User: The surface in question is a patch of strands and loops on an FHA domain-containing protein from Planctomycetota, and the binder is an antibody Fv. What does that patch offer?

Target: MARLILKSAVFAEGDIELSEFDLPVTLGRSHRADITINDLLLSRIHAKIGLGANGGFEIIDNESTNLTIVNNQDIDRVRLKTGDCILLGDTEIFVEIDAPEIDTHEKTTRELPLLNPREPVDPQ

Starting Fv: VH: QVQLVQSGAEVKKPGSSVKVSCKAFGGSINSYSISWVRQAPGQGLEWMGRIIPIYDFTNYAQKFQGRVTLIADKSTNTAYMELSSLRSEDTAVYYCAGRELFSRGRRLDIWGQGTMVTVSS VL: DIQMTQSPSSLSASVGDRVTITCRASQGINSYLAWYQQKPEKAPKSLIYAASTLQSGVPSRFSGSGSGTDFTLTISSLQPEDFATYYCQQSRRIPWTFGGGTKVEIK

Model: It mixes hydrophobic side chains with polar and charged ones, several of them acidic. Every structure and outcome here is computed by a model, and none is measured at the bench. Numbering runs sequentially along each chain, not by an antibody scheme.

User: What does heavy Arg104 to Ala do?

Model: This variant comes out behind in the prediction. The edit cuts a long, positive CDR-H3 side chain down to a methyl group. Neither Fv can be placed reliably on the target, so contacts cannot explain the loss.

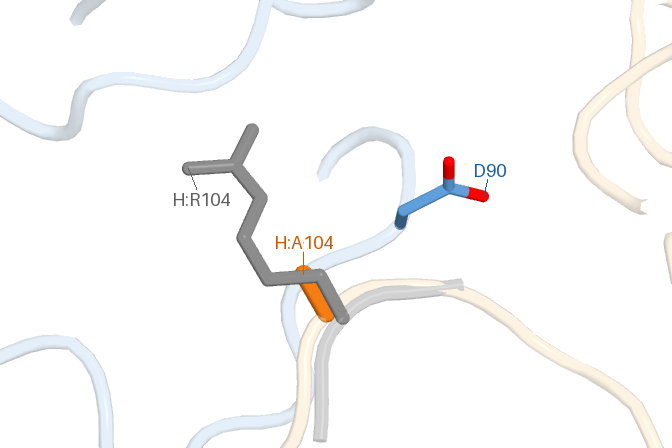
Heavy Arg104 to Ala near target Asp90, with the old binder laid onto the new pose, the old side chain gray, the new one orange and the target blue. The close-ups each come from a single predicted structure, whose polar contacts are dashed; the text goes by what most predictions agree on, which may be fewer bonds.

User: And heavy Arg106 to Ser, in the same loop?

Model: It is a poorer predicted binder. Serine gives up arginine's charge and reach, but the binding position remains uncertain, so no lost partner can be named.

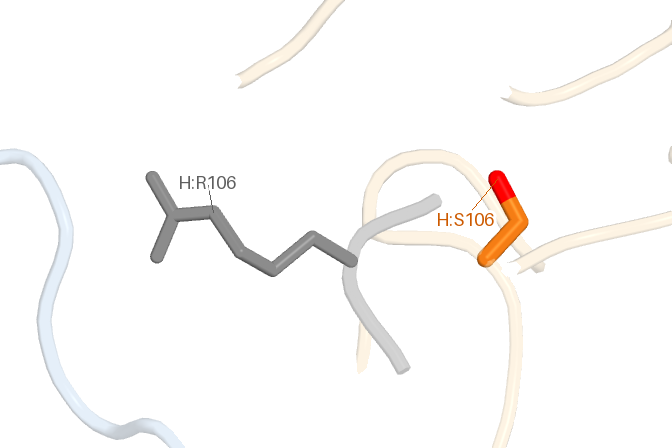
Heavy Arg106 to Ser, with the old binder laid onto the new pose and no target residue near enough to draw.

User: What about light Tyr32 to Leu?

Model: That is a predicted loss. This CDR-L1 position trades an aromatic ring and hydroxyl for a branched hydrocarbon, with no dependable interface to show why that matters.

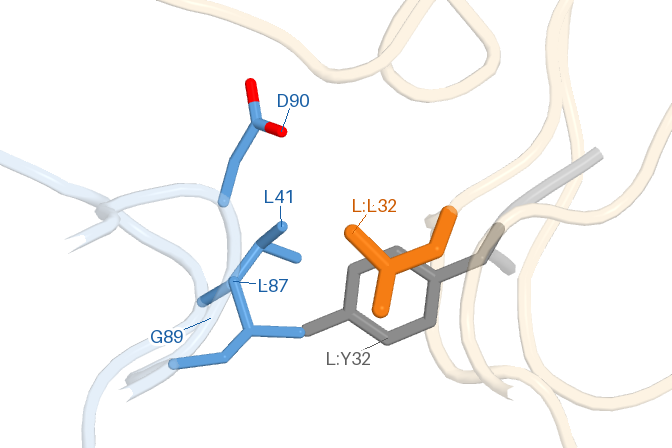
Light Tyr32 to Leu beside target Leu41, Leu87, Gly89 and Asp90.

User: How does heavy Phe57 to Gln fare?

Model: It is predicted to weaken binding. A polar amide replaces a hydrophobic ring in CDR-H2. The position may prefer a nonpolar side chain, though neither version has a settled pose to support that inference.

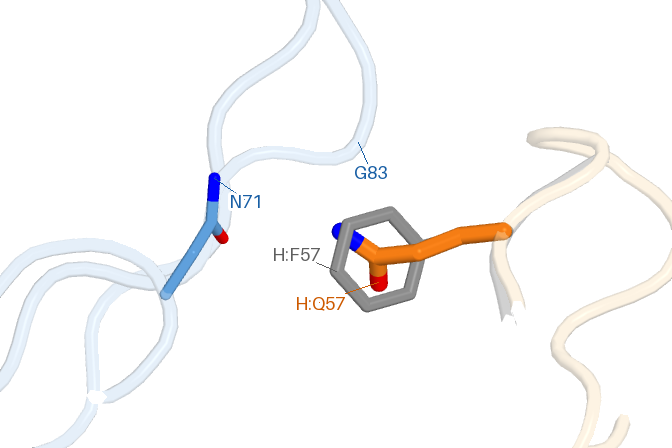
Heavy Phe57 to Gln near target Asn71 and Gly83, with the old binder laid onto the new pose.

User: What happens with heavy Arg50 to Tyr?

Model: The variant falls behind in the prediction. CDR-H2 loses a positive charge, and the placement is still too doubtful to interpret. The starting Fv remains the parent sequence, the one each edit is made on and compared with.

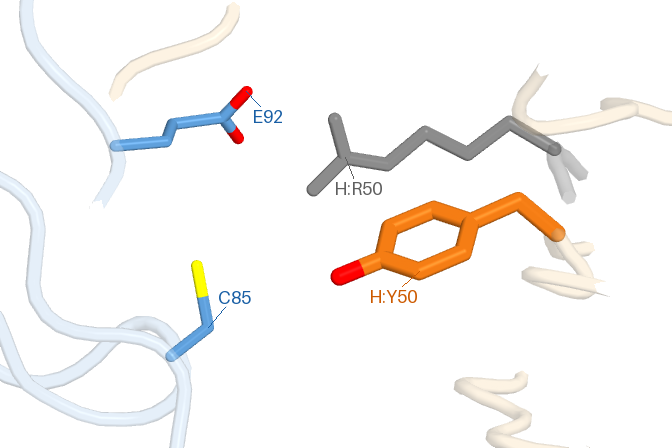
Heavy Arg50 to Tyr beside target Cys85 and Glu92.

User: And light Arg93 to Asp?

Model: This is a large predicted gain, and the variant becomes the parent sequence. The Fv now takes a well-defined position, with light Asp93 in CDR-L3 resting against target Asn72. The edit shortens the side chain and reverses its charge. Aspartate forms no salt bridge with the target, so the benefit may come partly from removing an arginine that fits poorly here.

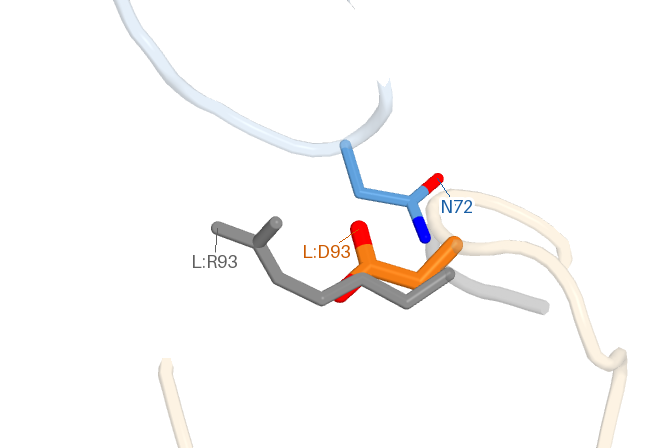
Light Arg93 to Asp beside target Asn72, with the old binder laid onto the new pose.

User: What does light Asp93 to Lys do?

Model: It comes out far behind in the prediction. The defined pose disappears, and with it the contact with target Asn72. Lysine and arginine both leave the placement uncertain, which suggests that long, positive side chains suit this spot badly, despite the acidic residues on the target. Aspartate stays.

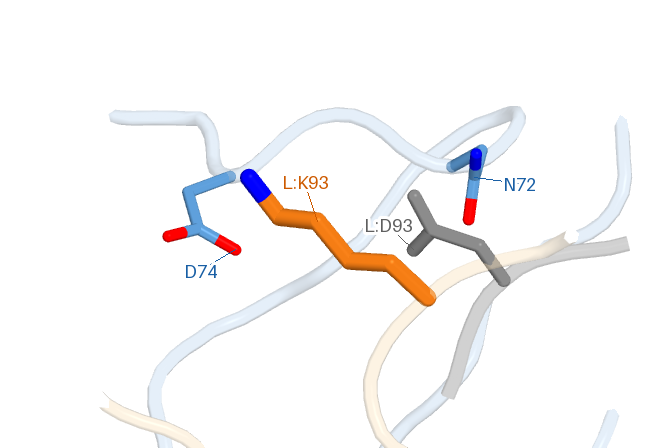
Light Asp93 to Lys near target Asn72 and Asp74.

User: How about heavy Tyr55 to Lys?

Model: The predicted loss is large. In the parent sequence, this CDR-H2 tyrosine lies against target Lys7, Ser8 and Phe94 and hydrogen bonds to the Ser8 backbone. With lysine, the Fv has no reliable placement. Losing the ring and hydroxyl probably removes an anchor, and a positive charge near target Lys7 may add to the cost.

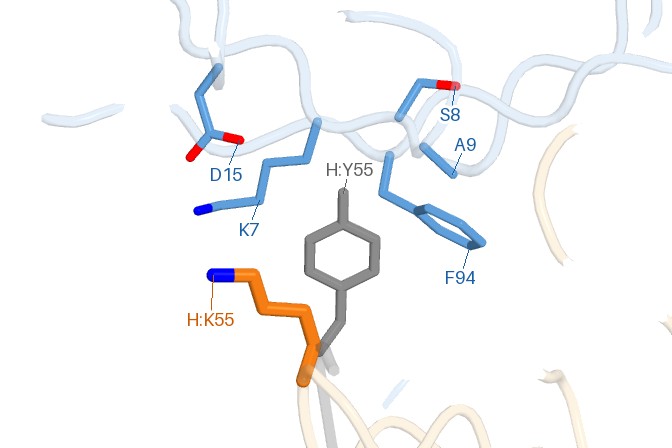
Heavy Tyr55 to Lys near target Lys7, Ser8, Ala9, Asp15 and Phe94, with the variant laid onto the earlier pose.

User: And heavy Arg99 to Lys?

Model: The prediction is essentially level. The arginine, in CDR-H3, hydrogen bonds to the backbone of target Asp90, whereas lysine makes no consistent target contact. That bond seems dispensable, at least when the positive charge is retained. The parent sequence keeps arginine.

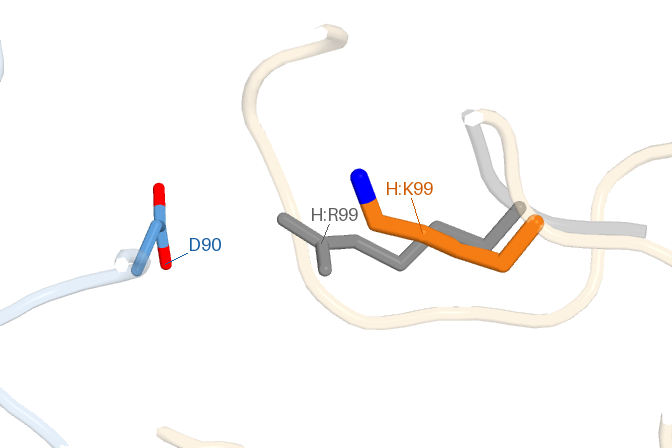
Heavy Arg99 to Lys near target Asp90.

User: What comes of heavy Tyr55 to Asn?

Model: It is a far poorer predicted binder, again without a trustworthy pose. Asparagine is neutral, so charge alone cannot account for both losses at this position. More likely, neither replacement can match tyrosine in spanning target Lys7 and Phe94 while bonding to the Ser8 backbone.

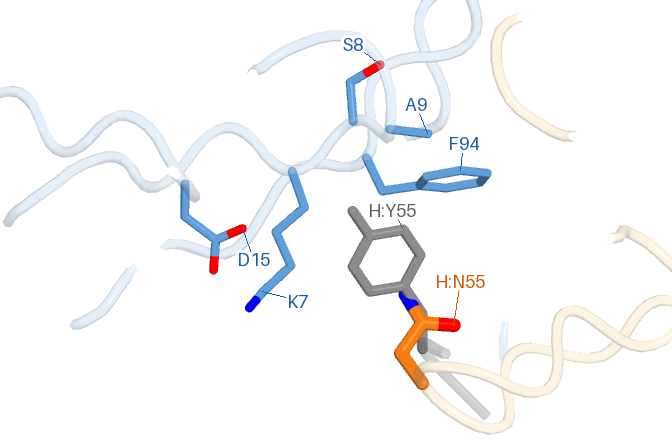
Heavy Tyr55 to Asn near target Lys7, Ser8, Ala9, Asp15 and Phe94, with the variant laid onto the earlier pose.

User: What about heavy Arg104 to Gln?

Model: It comes out ahead in the prediction and joins light Asp93 in the parent sequence. Arginine here only leans on target Leu40. Glutamine touches both Asp39 and Leu40 of the target, and hydrogen bonds to Asp39, Asp90 and the Leu40 backbone.

Arginine might seem the natural partner for aspartates, but the shorter amide, which can both donate and accept hydrogen bonds, apparently fits their arrangement better. Alanine's side chain can do neither, which is consistent with its loss in the starting Fv.

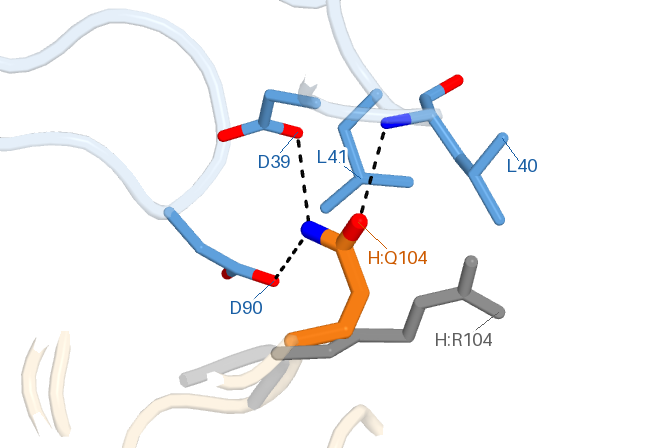
Heavy Arg104 to Gln among target Asp39, Leu40, Leu41 and Asp90.

User: How does light Asp93 to Tyr do?

Model: It is predicted to weaken binding, so aspartate remains. Where aspartate touches only target Asn72, tyrosine also reaches Ile69 and Asp74 and hydrogen bonds to the latter. Elsewhere, heavy Tyr55 picks up target Phe94, a contact absent from the current parent sequence, and light Asn30 bonds to target Asn66.

However, light Tyr32 shifts from target Leu87 to Leu41, and light Arg92 loses its hydrogen bond to the target Asn72 backbone. The bulky ring may displace its neighbours from interactions worth more than those it adds.

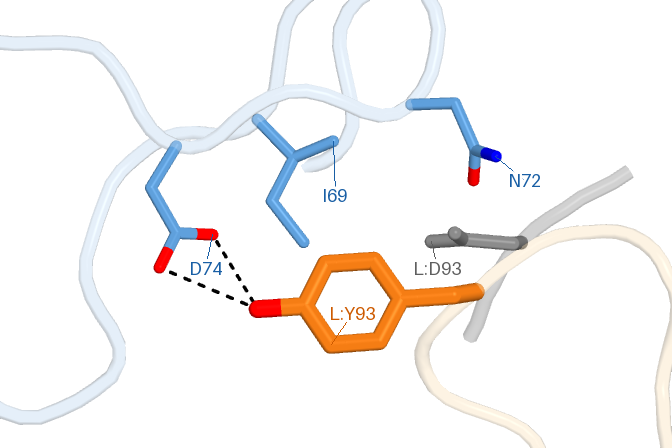
Light Asp93 to Tyr beside target Ile69, Asn72 and Asp74.

User: And heavy Phe57 to Val?

Model: Predicted binding is about unchanged, and the edit is not carried forward. Both side chains sit against target Phe94. Together with the loss for glutamine in the starting Fv, this suggests that hydrophobic character matters more here than an aromatic ring.

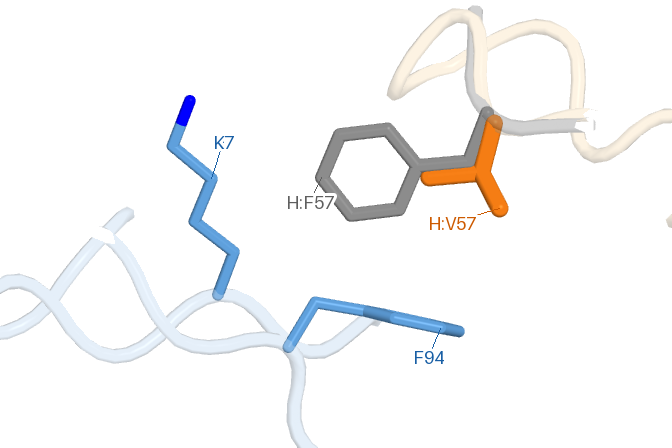
Heavy Phe57 to Val near target Lys7 and Phe94.

User: What does heavy Arg106 to Leu do?

Model: It brings a large predicted loss. Arginine lies along target Leu87, Asp90 and Glu92 and forms a salt bridge with Glu92, while leucine keeps only the Leu87 contact. Heavy Gln104 also loses its hydrogen bond to target Asp39 and its whole hold on Leu40.

New contacts fail to compensate: heavy Arg99 pairs with target Glu92, heavy Tyr55 meets target Phe94, and heavy Phe57 meets target Gly83. Since serine also falls behind here, arginine's charge and length probably secure CDR-H3 against the acidic patch.

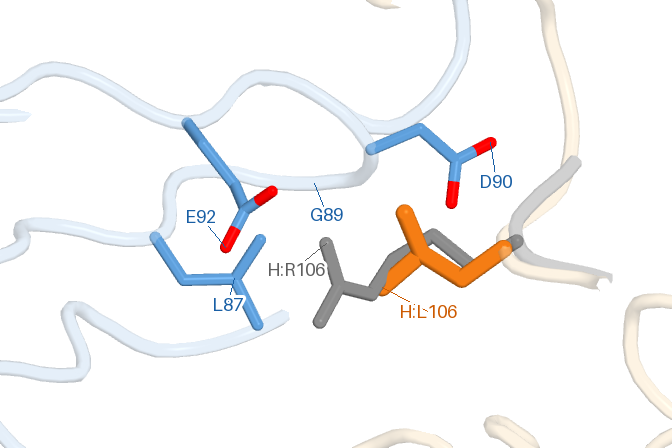
Heavy Arg106 to Leu beside target Leu87, Gly89, Asp90 and Glu92.

User: What about heavy Phe102 to Ala?

Model: The variant is a better predicted binder and becomes the parent sequence. Phenylalanine in this CDR-H3 position presses on target Ala9 and Val10, whereas alanine only grazes Val10. Meanwhile, heavy Tyr55 regains target Phe94. Removing bulk may let the Fv settle more comfortably, but that same tyrosine contact also appears in losing variants, so the contacts do not fully explain the gain.

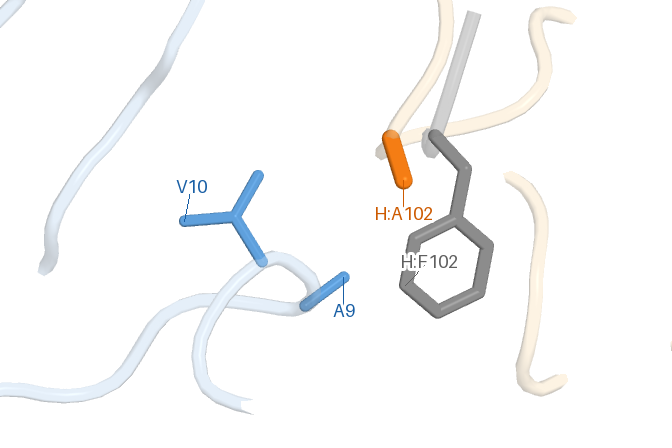
Heavy Phe102 to Ala near target Ala9 and Val10.

User: Which design leads overall?

Model: The one combining light Arg93 to Asp, heavy Arg104 to Gln and heavy Phe102 to Ala. It comes out far ahead of the starting Fv in the prediction, with a confidently modelled interface.

Its sequence: VH: QVQLVQSGAEVKKPGSSVKVSCKAFGGSINSYSISWVRQAPGQGLEWMGRIIPIYDFTNYAQKFQGRVTLIADKSTNTAYMELSSLRSEDTAVYYCAGRELASQGRRLDIWGQGTMVTVSS VL: DIQMTQSPSSLSASVGDRVTITCRASQGINSYLAWYQQKPEKAPKSLIYAASTLQSGVPSRFSGSGSGTDFTLTISSLQPEDFATYYCQQSRDIPWTFGGGTKVEIK

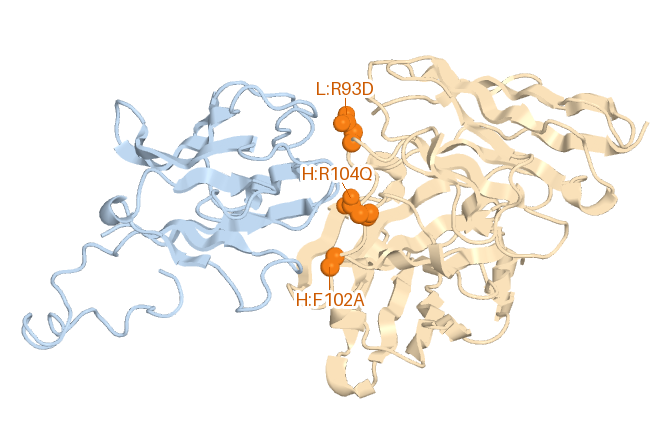
The whole complex, with the target pale blue, the binder pale orange and the side chains that differ from the start as orange spheres.

User: What does this target want from a binder?

Model: At the acidic patch, the predictions favor well-placed polar partners from CDR-H3: glutamine at heavy 104 for target Asp39, Asp90 and the Leu40 backbone, and arginine at heavy 106 for target Glu92. Heavy Arg50 also forms a salt bridge with that glutamate, and the backbone of heavy Gly105 bonds to target Asp90.

Around target Lys7, Ser8 and Phe94, they favor tyrosine at heavy 55, supported by heavy Ile52 and a hydrophobic residue at heavy 57, where phenylalanine and valine do about equally well. Beside target Val10, alanine is preferred to phenylalanine at heavy 102. Heavy 99 accepts arginine or lysine.

On the light chain, Tyr32 covers target Leu87 and Gly89 and bonds to the Gly89 backbone. Light Arg92 pairs with target Asp74, and the light Ile94 backbone bonds to target Asn72, though no variant tests these two positions. Between them, the short, acidic Asp93 is favored.

The predictions argue against arginine, lysine or tyrosine at light 93, against giving up the tyrosines at heavy 55 and light 32, and against removing the positive charge at heavy 50 or 106. They favor side chains that fit alongside their neighbours, even where a larger one would touch more of the target.